Supplementary Note: Sequential substitutions in a four-helix minibinder modelled against a helix-turn-helix domain

The starting design is a 79-residue minibinder made of four helices. Its target is a helix-turn-helix domain-containing protein from Vibrionaceae, of a fold best known for binding DNA. Structures and binding outcomes alike are computed predictions, and no experiment stands behind them.

Target sequence: MIRPQNPKLAKISIVTLKQASDLIGLSTKTLREKANEGIYPSTVMSKINGTWMVDTEEWNRWHRAKM

Starting binder sequence: NNSLKKEKKMSKKDRRKYRIVLAIGRPIVRLIARMARQGLLSSKEANSAVLNTVKVVADIMGDHAEETIDELGDVIQAA

Computed backbone of the complex, before any changes:
């Protein structure tokens, strides 16, 4: 039986747009449209040579903070 | 999605570059993840290192950057 991972441990939270789509539940088209609107800071979504990457923890923090 | 999928057609030269880039990139991502778990890197440091790795991959792969980064992303998710 595997113990749950300690939530305080450092981890990679940056994912590709495809992976972000699976985790968040929005299509890659929707995520790309939101990114291109420029509403997210670079800490949440960053573009690398035409490819979007998403920090899933910063995504959650940003949306939580808007409440 | 595996590297032999027929979705994209690469020249023989591009497939060799792709294989080499992934052969090096995958262990780098795994190392970053392990160091973060061992407390040697903060989450911020680990994320920055991954983004830098992705930048290098994108520069090398040019027009094939997206599919190469997607393949590298499987290691990111597994880590």
């Amino acid at each position: 039986m595997i113990r749950p991972q300690n939530p305080k441990l450092a981890k990679i939270s940056i994912v590709t747009l495809k992976q972000a789509s699976d985790l968040i539940g929005l299509s890659t088209k929707t995520l790309r449209e939101k990114a291109n609107e420029g509403i997210y800071p670079s800490t949440v979504m960053s573009k690398i040579n035409g490819t979007w990457m998403v920090d899933t923890e910063e995504w959650n923090r940003w949306h939580r903070a808007k409440m | 999605n595996n590297s032999l999928k027929k979705e994209k057609k690469m020249s023989k030269k591009d497939r060799r570059k792709y294989r080499i880039v992934l052969a090096i990139g995958r262990p780098i991502v795994r190392l970053i993840a392990r160091m973060a778990r061992q407390g040697l890197l903060s989450s911020k440091e680990a994320n920055s290192a991954v983004l830098n790795t992705v930048k290098v991959v994108a520069d090398i792969m040019g027009d094939h950057a997206e599919e190469t980064i997607d393949e590298l992303g499987d290691v990111i998710q597994a880590a």

In the model, the binder covers a target surface built from the loop Leu9 to Thr16, the strand residues Ile48, Thr51 and Met53, and nearby helix residues including Lys18, Gln19 and Arg32. Binder helix 3 supplies most of the contact. Its Val50 rests on target Ile12, Leu51 on Ile14, Ile48 and Met53, and Val54 on Ile48 and Met53, while the side chain of Asn47 hydrogen-bonds to the backbone of Ser13 and Ile14. Binder helix 2 adds Ile32 and Ala36 against Ile12 and Ala10. Binder helix 4 adds Ile69 against Thr51, and Gly73 and Gln77 near Gln19. Each mutant below is compared with the parent, meaning the best design so far.

1. The first mutant carries Glu66→Asp. Glu66, on binder helix 4, makes only marginal contact with target Arg32 and Thr51. Relative to the parent, Glu66→Asp seems to leave predicted complex formation with the target essentially unaffected. Asp66 still grazes Thr51 but no longer reaches Arg32. Elsewhere, Val50 gains contact with Ile14, while Ile32 loses Ile12 and Ser43 loses Ala10. The likely reason is that the substitution keeps the negative charge and shortens a side chain that contributes little here. The starting design remains the parent.

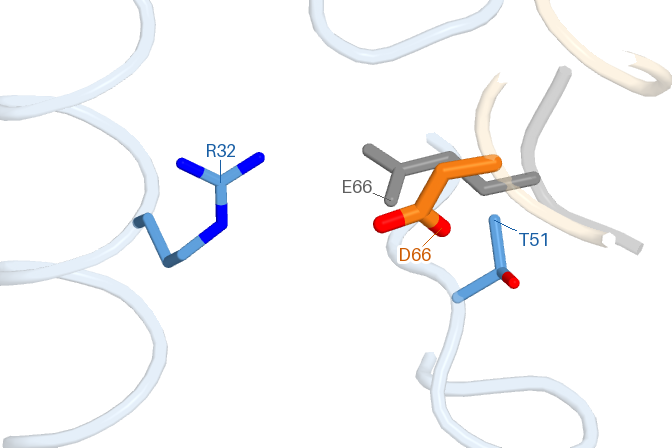
Close-up of Glu66→Asp, with the old side chain gray, the new one orange, and target residues Arg32 and Thr51 blue. These views use one predicted model apiece and draw its polar contacts as dashes; some don't hold up in repeat predictions, and the text doesn't count them.

2. The second mutant carries Lys55→Ser. Lys55 lies on binder helix 3, where its long side chain rests against target Ile48. Seemingly, the predicted affinity of the Lys55→Ser variant for the target is higher than that of the parent. Ser55 gives up Ile48 and instead hydrogen-bonds to target Asn49 through both its backbone and its side chain. A short polar residue probably suits the polar Asn49 better than a long charged one does. Ser55 is carried forward in the new parent.

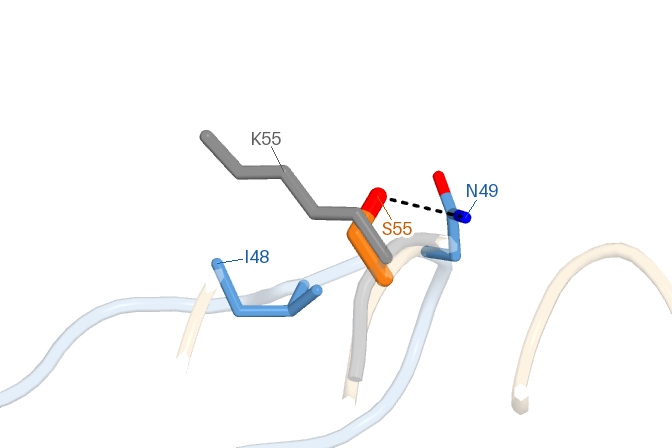
Close-up of Lys55→Ser beside target residues Ile48 and Asn49.

3. This mutant combines Ala33→Leu/Ala36→Asp/Val50→Met. On binder helix 2, Ala33 grazes target Ile12 and Ala36 sits against Ala10; on helix 3, Val50 packs against Ile12. The predicted binding call for the triple mutant against the target is a large loss. The model no longer places the binder with confidence, so no new contacts can be read. One plausible contributor is Asp36, which brings a charge to a spot where a small nonpolar residue met an alanine, but the three substitutions cannot be separated. The parent stays.

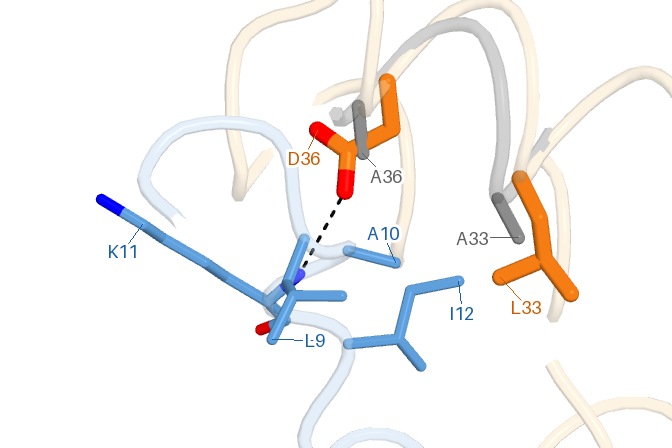
Close-up of Ala36→Asp and Ala33→Leu near target residues Leu9, Ala10, Lys11 and Ile12.

4. This mutant combines Asn1→Ser/Arg34→Leu/Gly73→Met. Neither Asn1, in the N-terminal loop, nor Arg34, on binder helix 2, holds a steady contact with the target. Gly73, on helix 4, hydrogen-bonds to target Gln19 through its backbone. Relative to the parent, the triple mutant seems to favor predicted complex formation with the target strongly. Met73 keeps the backbone hydrogen bond and adds a side chain that packs against Thr16 and Met53. Nearby, Asp70 now hydrogen-bonds to Thr16 and Asp74 forms a salt bridge with Lys18, while Ile32 and Ala36 lose their packing on Ile12 and Ala10. The new nonpolar surface of Met73 is a likely contributor, though no variant isolates it. All three substitutions are carried forward.

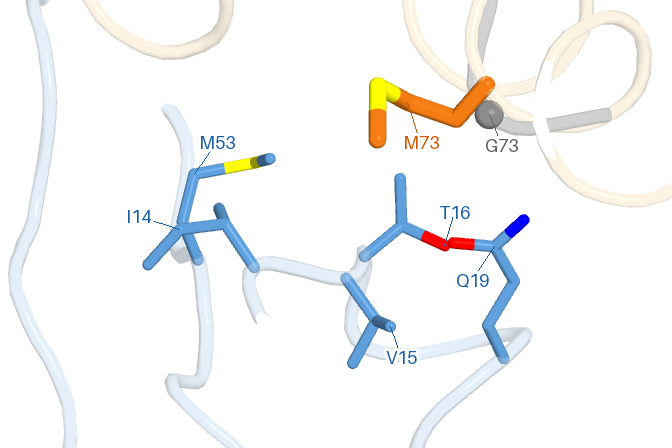
Close-up of Gly73→Met near target residues Ile14, Val15, Thr16, Gln19 and Met53.

5. This mutant combines Asn47→Tyr/Leu51→Trp/Ile69→Leu. The side chain of Asn47 hydrogen-bonds to Ser13 and to the backbone of Ser13 and Ile14. Leu51 packs against Ile14, Ile48 and Met53, and Ile69, on helix 4, against Thr51. Seemingly, the predicted affinity of this variant for the target is far lower than that of the parent. No confident placement emerges, so the fate of each contact is unknown. Two large aromatic rings on helix 3 may be too bulky for a surface that held Asn and Leu, but the shares of the three substitutions stay unresolved. The parent stays.

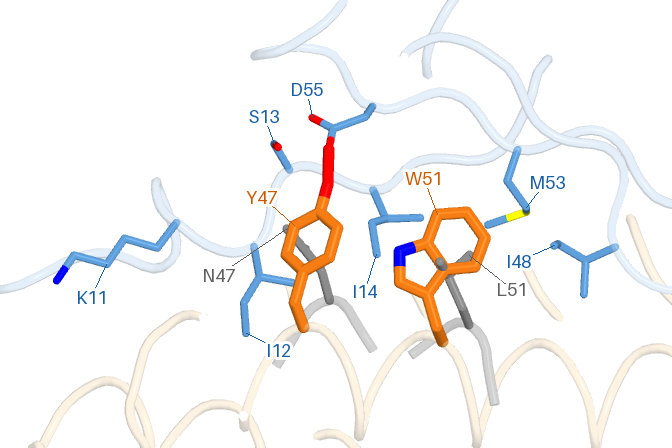
Close-up of Asn47→Tyr and Leu51→Trp near target residues Lys11, Ile12, Ser13, Ile14, Ile48, Met53 and Asp55.

6. This mutant carries Ser55→Lys, which restores the starting residue in the improved background. Ser55 hydrogen-bonds to target Asn49 through backbone and side chain. The predicted binding call for Ser55→Lys against the target is a loss. Lys55 returns to Ile48 and both hydrogen bonds to Asn49 disappear. This mirrors the second mutant, and the same inference holds: a short polar side chain appears to fit beside Asn49 better than a long charged one. Ser55 stays in the parent.

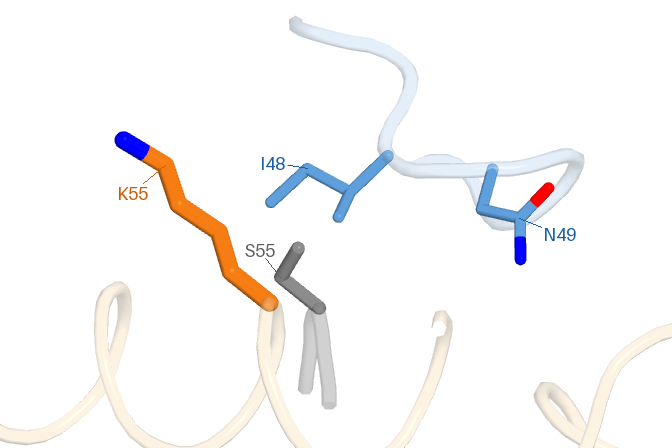
Close-up of Ser55→Lys beside target residues Ile48 and Asn49.

7. This mutant combines Glu66→Tyr/Met73→Thr, both on binder helix 4. In this parent Glu66 forms a salt bridge with target Arg32, and Met73 packs against Thr16 and Met53 while its backbone hydrogen-bonds to Gln19. Relative to the parent, the double mutant seems to disfavor predicted complex formation with the target strongly. Tyr66 touches Thr16 and its side chain hydrogen-bonds to the backbone of Lys18; Thr73 keeps Thr16 and hydrogen-bonds to Gln19 through its side chain. The Arg32 salt bridge and the packing of residue 73 on Met53 are gone. Losing a charge pair and nonpolar bulk together is a reasonable explanation, without a way to divide it. The parent stays.

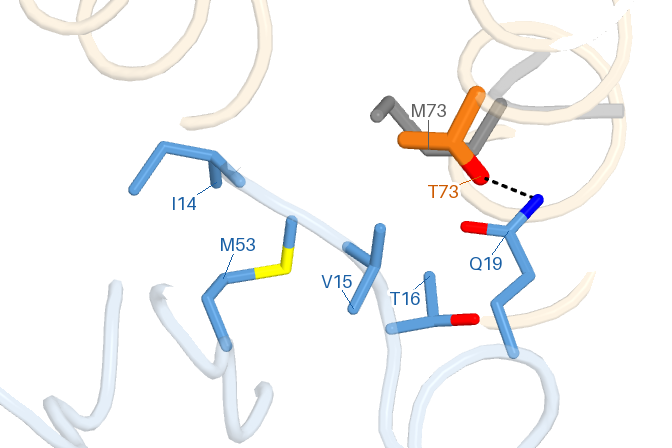
Close-up of Met73→Thr near target residues Ile14, Val15, Thr16, Gln19 and Met53.

8. This mutant combines Ala36→Gly/Ser43→Asn/Glu66→Gln. Ala36 only brushes target Pro7, Lys11 and Ile12, Ser43, at the start of the helix 3 contacts, packs against Lys11, and Glu66 pairs with Arg32. Seemingly, the predicted affinity of this variant for the target is far lower than that of the parent. Gly36 has no steady contact, Asn43 touches Ala10, Lys11 and Glu57 weakly, and Gln66 grazes Thr16 and Thr51. Neutral Gln66 cannot form a salt bridge with Arg32, which may be part of the loss; the other two substitutions may matter as well. The parent stays.

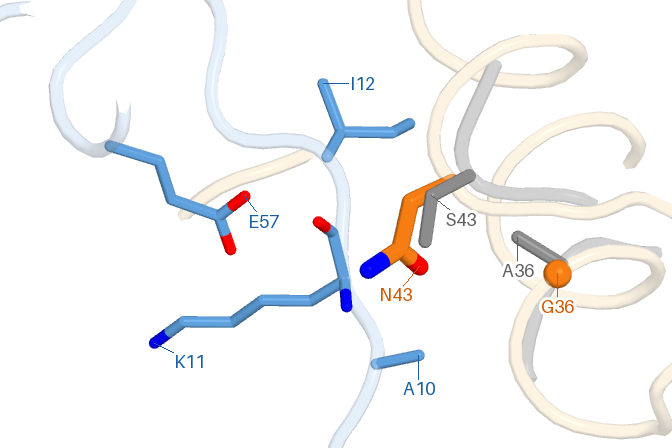
Close-up of Ser43→Asn and Ala36→Gly near target residues Ala10, Lys11, Ile12 and Glu57.

9. This mutant carries Ala46→Leu alone. Ala46, on binder helix 3, packs against target Ile12. The predicted binding call for Ala46→Leu against the target is a large loss. Leu46 actually touches more of the loop, reaching Ala10, Lys11 and Ile12. Around it, however, Asn47 loses its hydrogen bond to the Ser13 side chain, Leu51 loses Met53 and Met73 loses Thr16. The larger side chain probably takes up room that the neighboring contacts need. The parent stays.

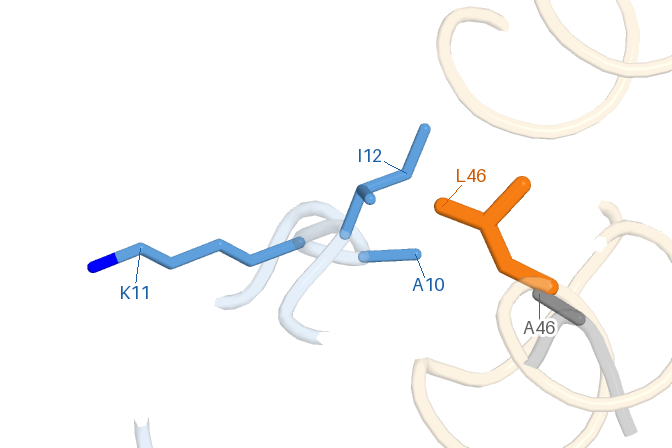
Close-up of Ala46→Leu near target residues Ala10, Lys11 and Ile12.

10. This mutant combines Asp59→Ser/Ile76→Val. Asp59, late in binder helix 3, grazes target Asn49, and Ile76, on helix 4, packs against Ile12. Relative to the parent, the double mutant seems to favor predicted complex formation with the target. Ser59 still grazes Asn49 and Val76 still packs against Ile12, while Asp74 loses its salt bridge with Lys18. These contacts do not explain the gain, and the two substitutions are not tested apart. Both are carried forward.

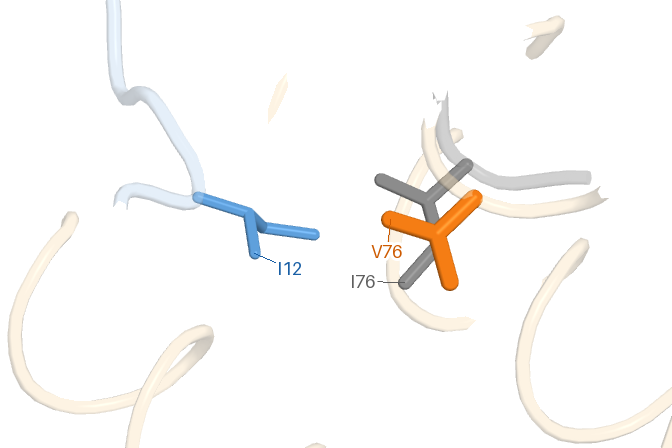
Close-up of Ile76→Val beside target residue Ile12.

11. This mutant combines Ala46→Gln/Leu51→Ile/Ile69→Leu. Ala46 packs against target Ile12, Leu51 against Ile14 and Met53, and Ile69 against Thr51 and Met53. Seemingly, the predicted affinity of this variant for the target is far lower than that of the parent. Gln46 keeps Ile12, but Ile51 exchanges Met53 for Ile48 and Leu69 keeps only Thr51. Ser43 loses its hydrogen bond to the Lys11 backbone, and Asn47 loses its bonds to Ser13. Reduced nonpolar contact with Met53 is a likely factor, with the responsible substitution left open. The parent stays.

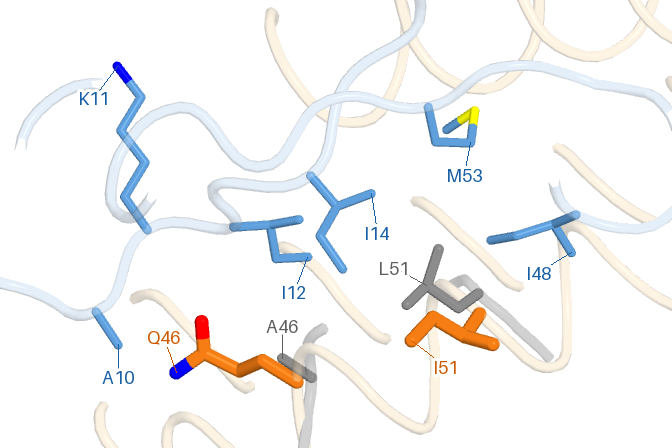
Close-up of Leu51→Ile and Ala46→Gln near target residues Ala10, Lys11, Ile12, Ile14, Ile48 and Met53.

12. This mutant carries Val54→Tyr alone. Val54, on binder helix 3, packs against target Ile48 and Met53. The predicted binding call for Val54→Tyr against the target is a large loss. Tyr54 keeps Met53 but trades Ile48 for Ile14. Met73 shifts too, giving up Met53 and its backbone hydrogen bond to Gln19 for contacts with Val15 and the Gln19 side. The bulky ring probably displaces neighbors that a compact valine accommodates. The parent stays.

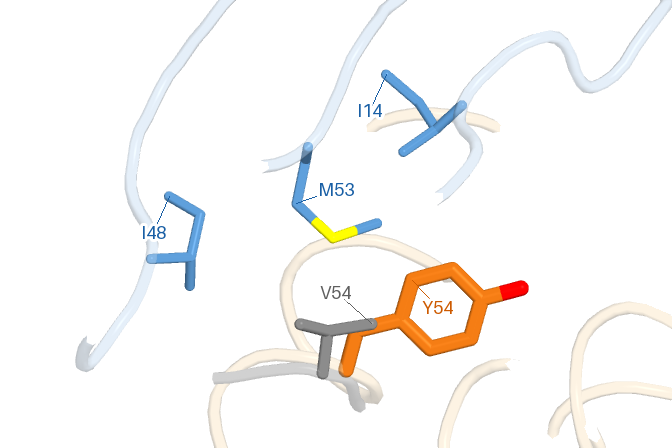
Close-up of Val54→Tyr near target residues Ile14, Ile48 and Met53.

13. This mutant carries Asp70→Asn. Asp70, on binder helix 4, hydrogen-bonds to target Thr16 and packs against Lys18. Relative to the parent, Asp70→Asn seems to leave predicted complex formation with the target about the same. Asn70 keeps both contacts, and Asp74 regains a salt bridge with Lys18. The two side chains are similar in size and both polar, so the charge itself appears to matter little here. The parent stays.

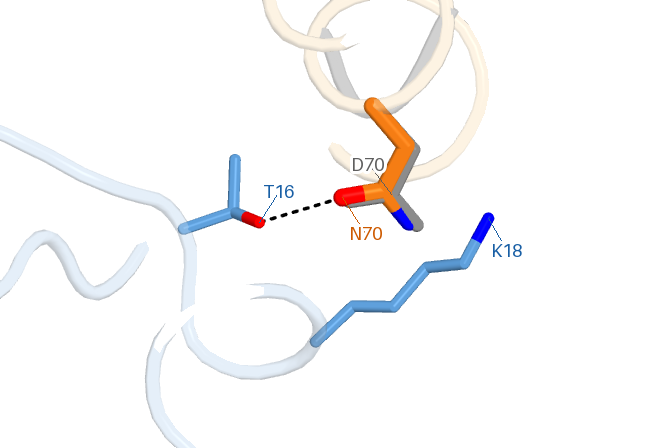
Close-up of Asp70→Asn beside target residues Thr16 and Lys18.

14. This mutant combines Leu51→Tyr/Ser55→Leu/Asp74→Asn. Leu51 packs against target Ile14 and Met53, Ser55 hydrogen-bonds to Asn49, and Asp74 grazes Lys18 and Gln19. Seemingly, the predicted affinity of this variant for the target is far lower than that of the parent. Tyr51 packs against Ile14 and Ile48 and hydrogen-bonds to target Ser46, but misses Met53. Leu55 rests on Ile48 without any bond to Asn49, and Asn74 only grazes Gln19. Nonpolar Leu55 cannot replace the side-chain hydrogen bond of serine, which may be one cause among several. The parent stays.

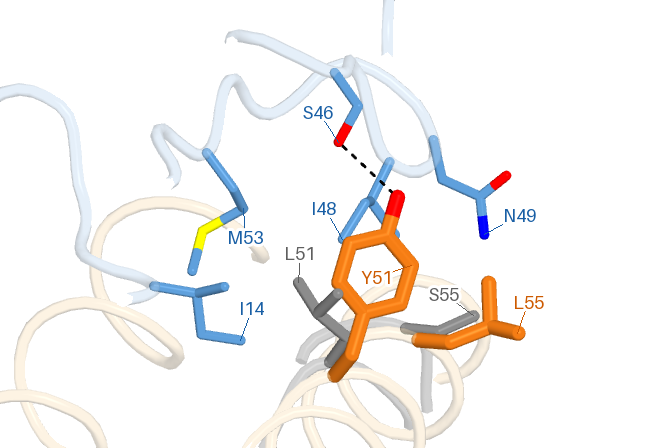
Close-up of Leu51→Tyr and Ser55→Leu near target residues Ile14, Ser46, Ile48, Asn49 and Met53.

15. This mutant combines Lys5→Glu/Gln77→Arg. Lys5, on binder helix 1, has no steady target contact, and Gln77, near the end of helix 4, grazes target Gln19. The predicted binding call for the double mutant against the target is no real change. Glu5 remains without contact; Arg77 makes marginal contact with Gln19, Asp22 and Leu23. Both positions lie at the margin of the interface or beyond it, which fits the flat result. The parent stays.

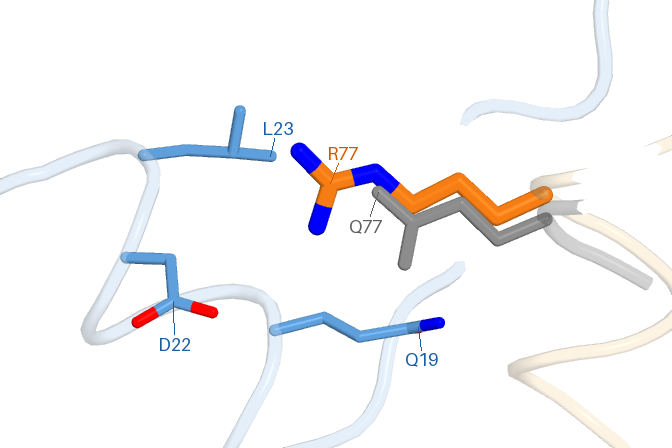
Close-up of Gln77→Arg near target residues Gln19, Asp22 and Leu23.

16. This mutant carries Gln77→Arg by itself. Gln77 again only grazes target Gln19. Relative to the parent, Gln77→Arg seems to leave predicted complex formation with the target about the same. Arg77 touches Gln19 and Leu23 lightly, and Asp74 regains its salt bridge with Lys18. A longer, charged side chain is apparently tolerated at this edge, without a visible benefit. The parent stays.

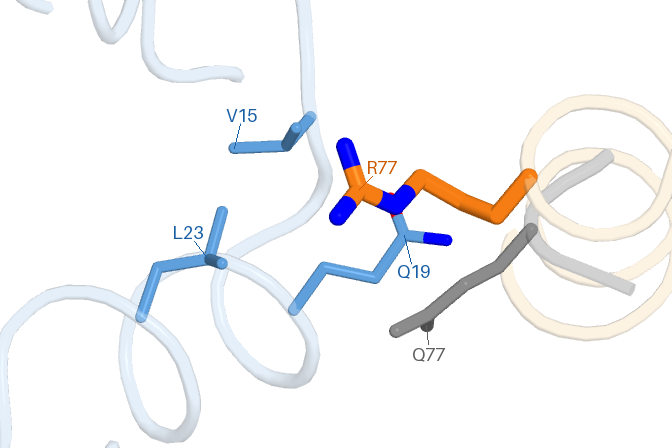
Close-up of Gln77→Arg near target residues Val15, Gln19 and Leu23.

17. This mutant combines Leu34→Arg/Ser55→Lys/Gln77→Met. Leu34 has no steady target contact, Ser55 hydrogen-bonds to target Asn49 through backbone and side chain, and Gln77 grazes Gln19. Seemingly, the predicted affinity of this variant for the target is far lower than that of the parent. Arg34 still touches nothing steadily. Lys55 packs against Ile48 and keeps only the backbone hydrogen bond to Asn49, and Met77 grazes Gln5, Val15 and Gln19. Leu51 and Met73 both lose Met53. Lysine at 55 is a likely contributor, since it also lowers the prediction alone, but it need not account for the whole drop. The parent stays.

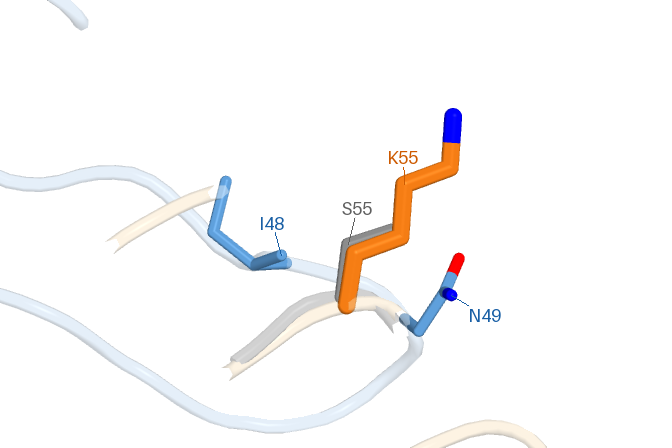
Close-up of Ser55→Lys beside target residues Ile48 and Asn49.

18. This mutant combines Leu51→Gln/Ile69→Val/Met73→Gln. Leu51, Ile69 and Met73 all pack against target Met53; Ile69 also meets Thr51, and Met73 also meets Thr16 and hydrogen-bonds to Gln19 through its backbone. The predicted binding call for the triple mutant against the target is a large loss. Gln51 touches Ile14 and Ile48, Val69 keeps Thr51, and Gln73 packs against Val15 and Thr16 while its side chain hydrogen-bonds to the Ile14 backbone. None of the three still packs against Met53. Replacing nonpolar side chains with polar or smaller ones probably weakens this patch. The parent stays.

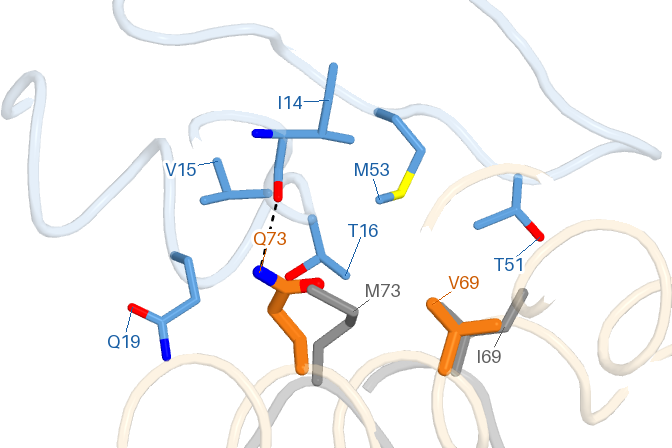
Close-up of Met73→Gln and Ile69→Val near target residues Ile14, Val15, Thr16, Gln19, Thr51 and Met53.

The best design overall is therefore the mutant of paragraph 10. It carries Asn1→Ser, Arg34→Leu, Lys55→Ser, Asp59→Ser, Gly73→Met and Ile76→Val, and its predicted binding is far better than that of the starting design.

Final binder sequence: SNSLKKEKKMSKKDRRKYRIVLAIGRPIVRLIALMARQGLLSSKEANSAVLNTVSVVASIMGDHAEETIDELMDVVQAA

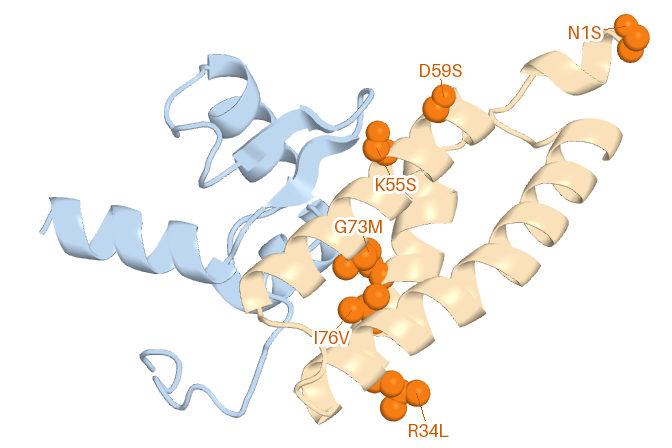
The whole final complex, with the target pale blue, the binder pale orange, and the side chains that differ from the start shown as orange spheres.

What this target wants from a binder, as far as the predictions go, is a compact nonpolar face on helix 3, bordered by well-placed polar residues and completed by helix 4. The clearest evidence comes from single substitutions. Position 55 favors serine, small and polar, beside target Asn49; lysine is worse there in the improved background, just as it is in the start. Position 46 favors alanine against Ile12, and position 54 favors valine against Ile48 and Met53; the bulkier Leu46 and Tyr54 each cost a great deal, even though they make contacts of their own.

Other preferences are less certain because the substitutions came together. Leu51 seems best kept, since Trp, Ile, Tyr and Gln all appear in mutants that fare far worse. Met73 arrives with a large gain, and Thr or Gln there accompanies large losses, which favors a long nonpolar side chain facing Thr16 and Met53. Ile69 likewise appears worth keeping against Thr51 and Met53, and Asn47 for its hydrogen bonds to the Ser13 and Ile14 loop. At position 66 an acidic residue looks sensible near Arg32: Asp is neutral in the starting background, while Tyr and Gln occur only in losing combinations.

Some positions are forgiving. Asp or Asn serves equally at 70, and Gln or Arg at 77. The salt bridge between Asp74 and Lys18 comes and goes without tracking the outcome, so it is a poor guide by itself. The predictions favor avoiding extra bulk in the middle of helix 3, polar replacements in the patch around Met53, and the assumption that more contacts mean better binding.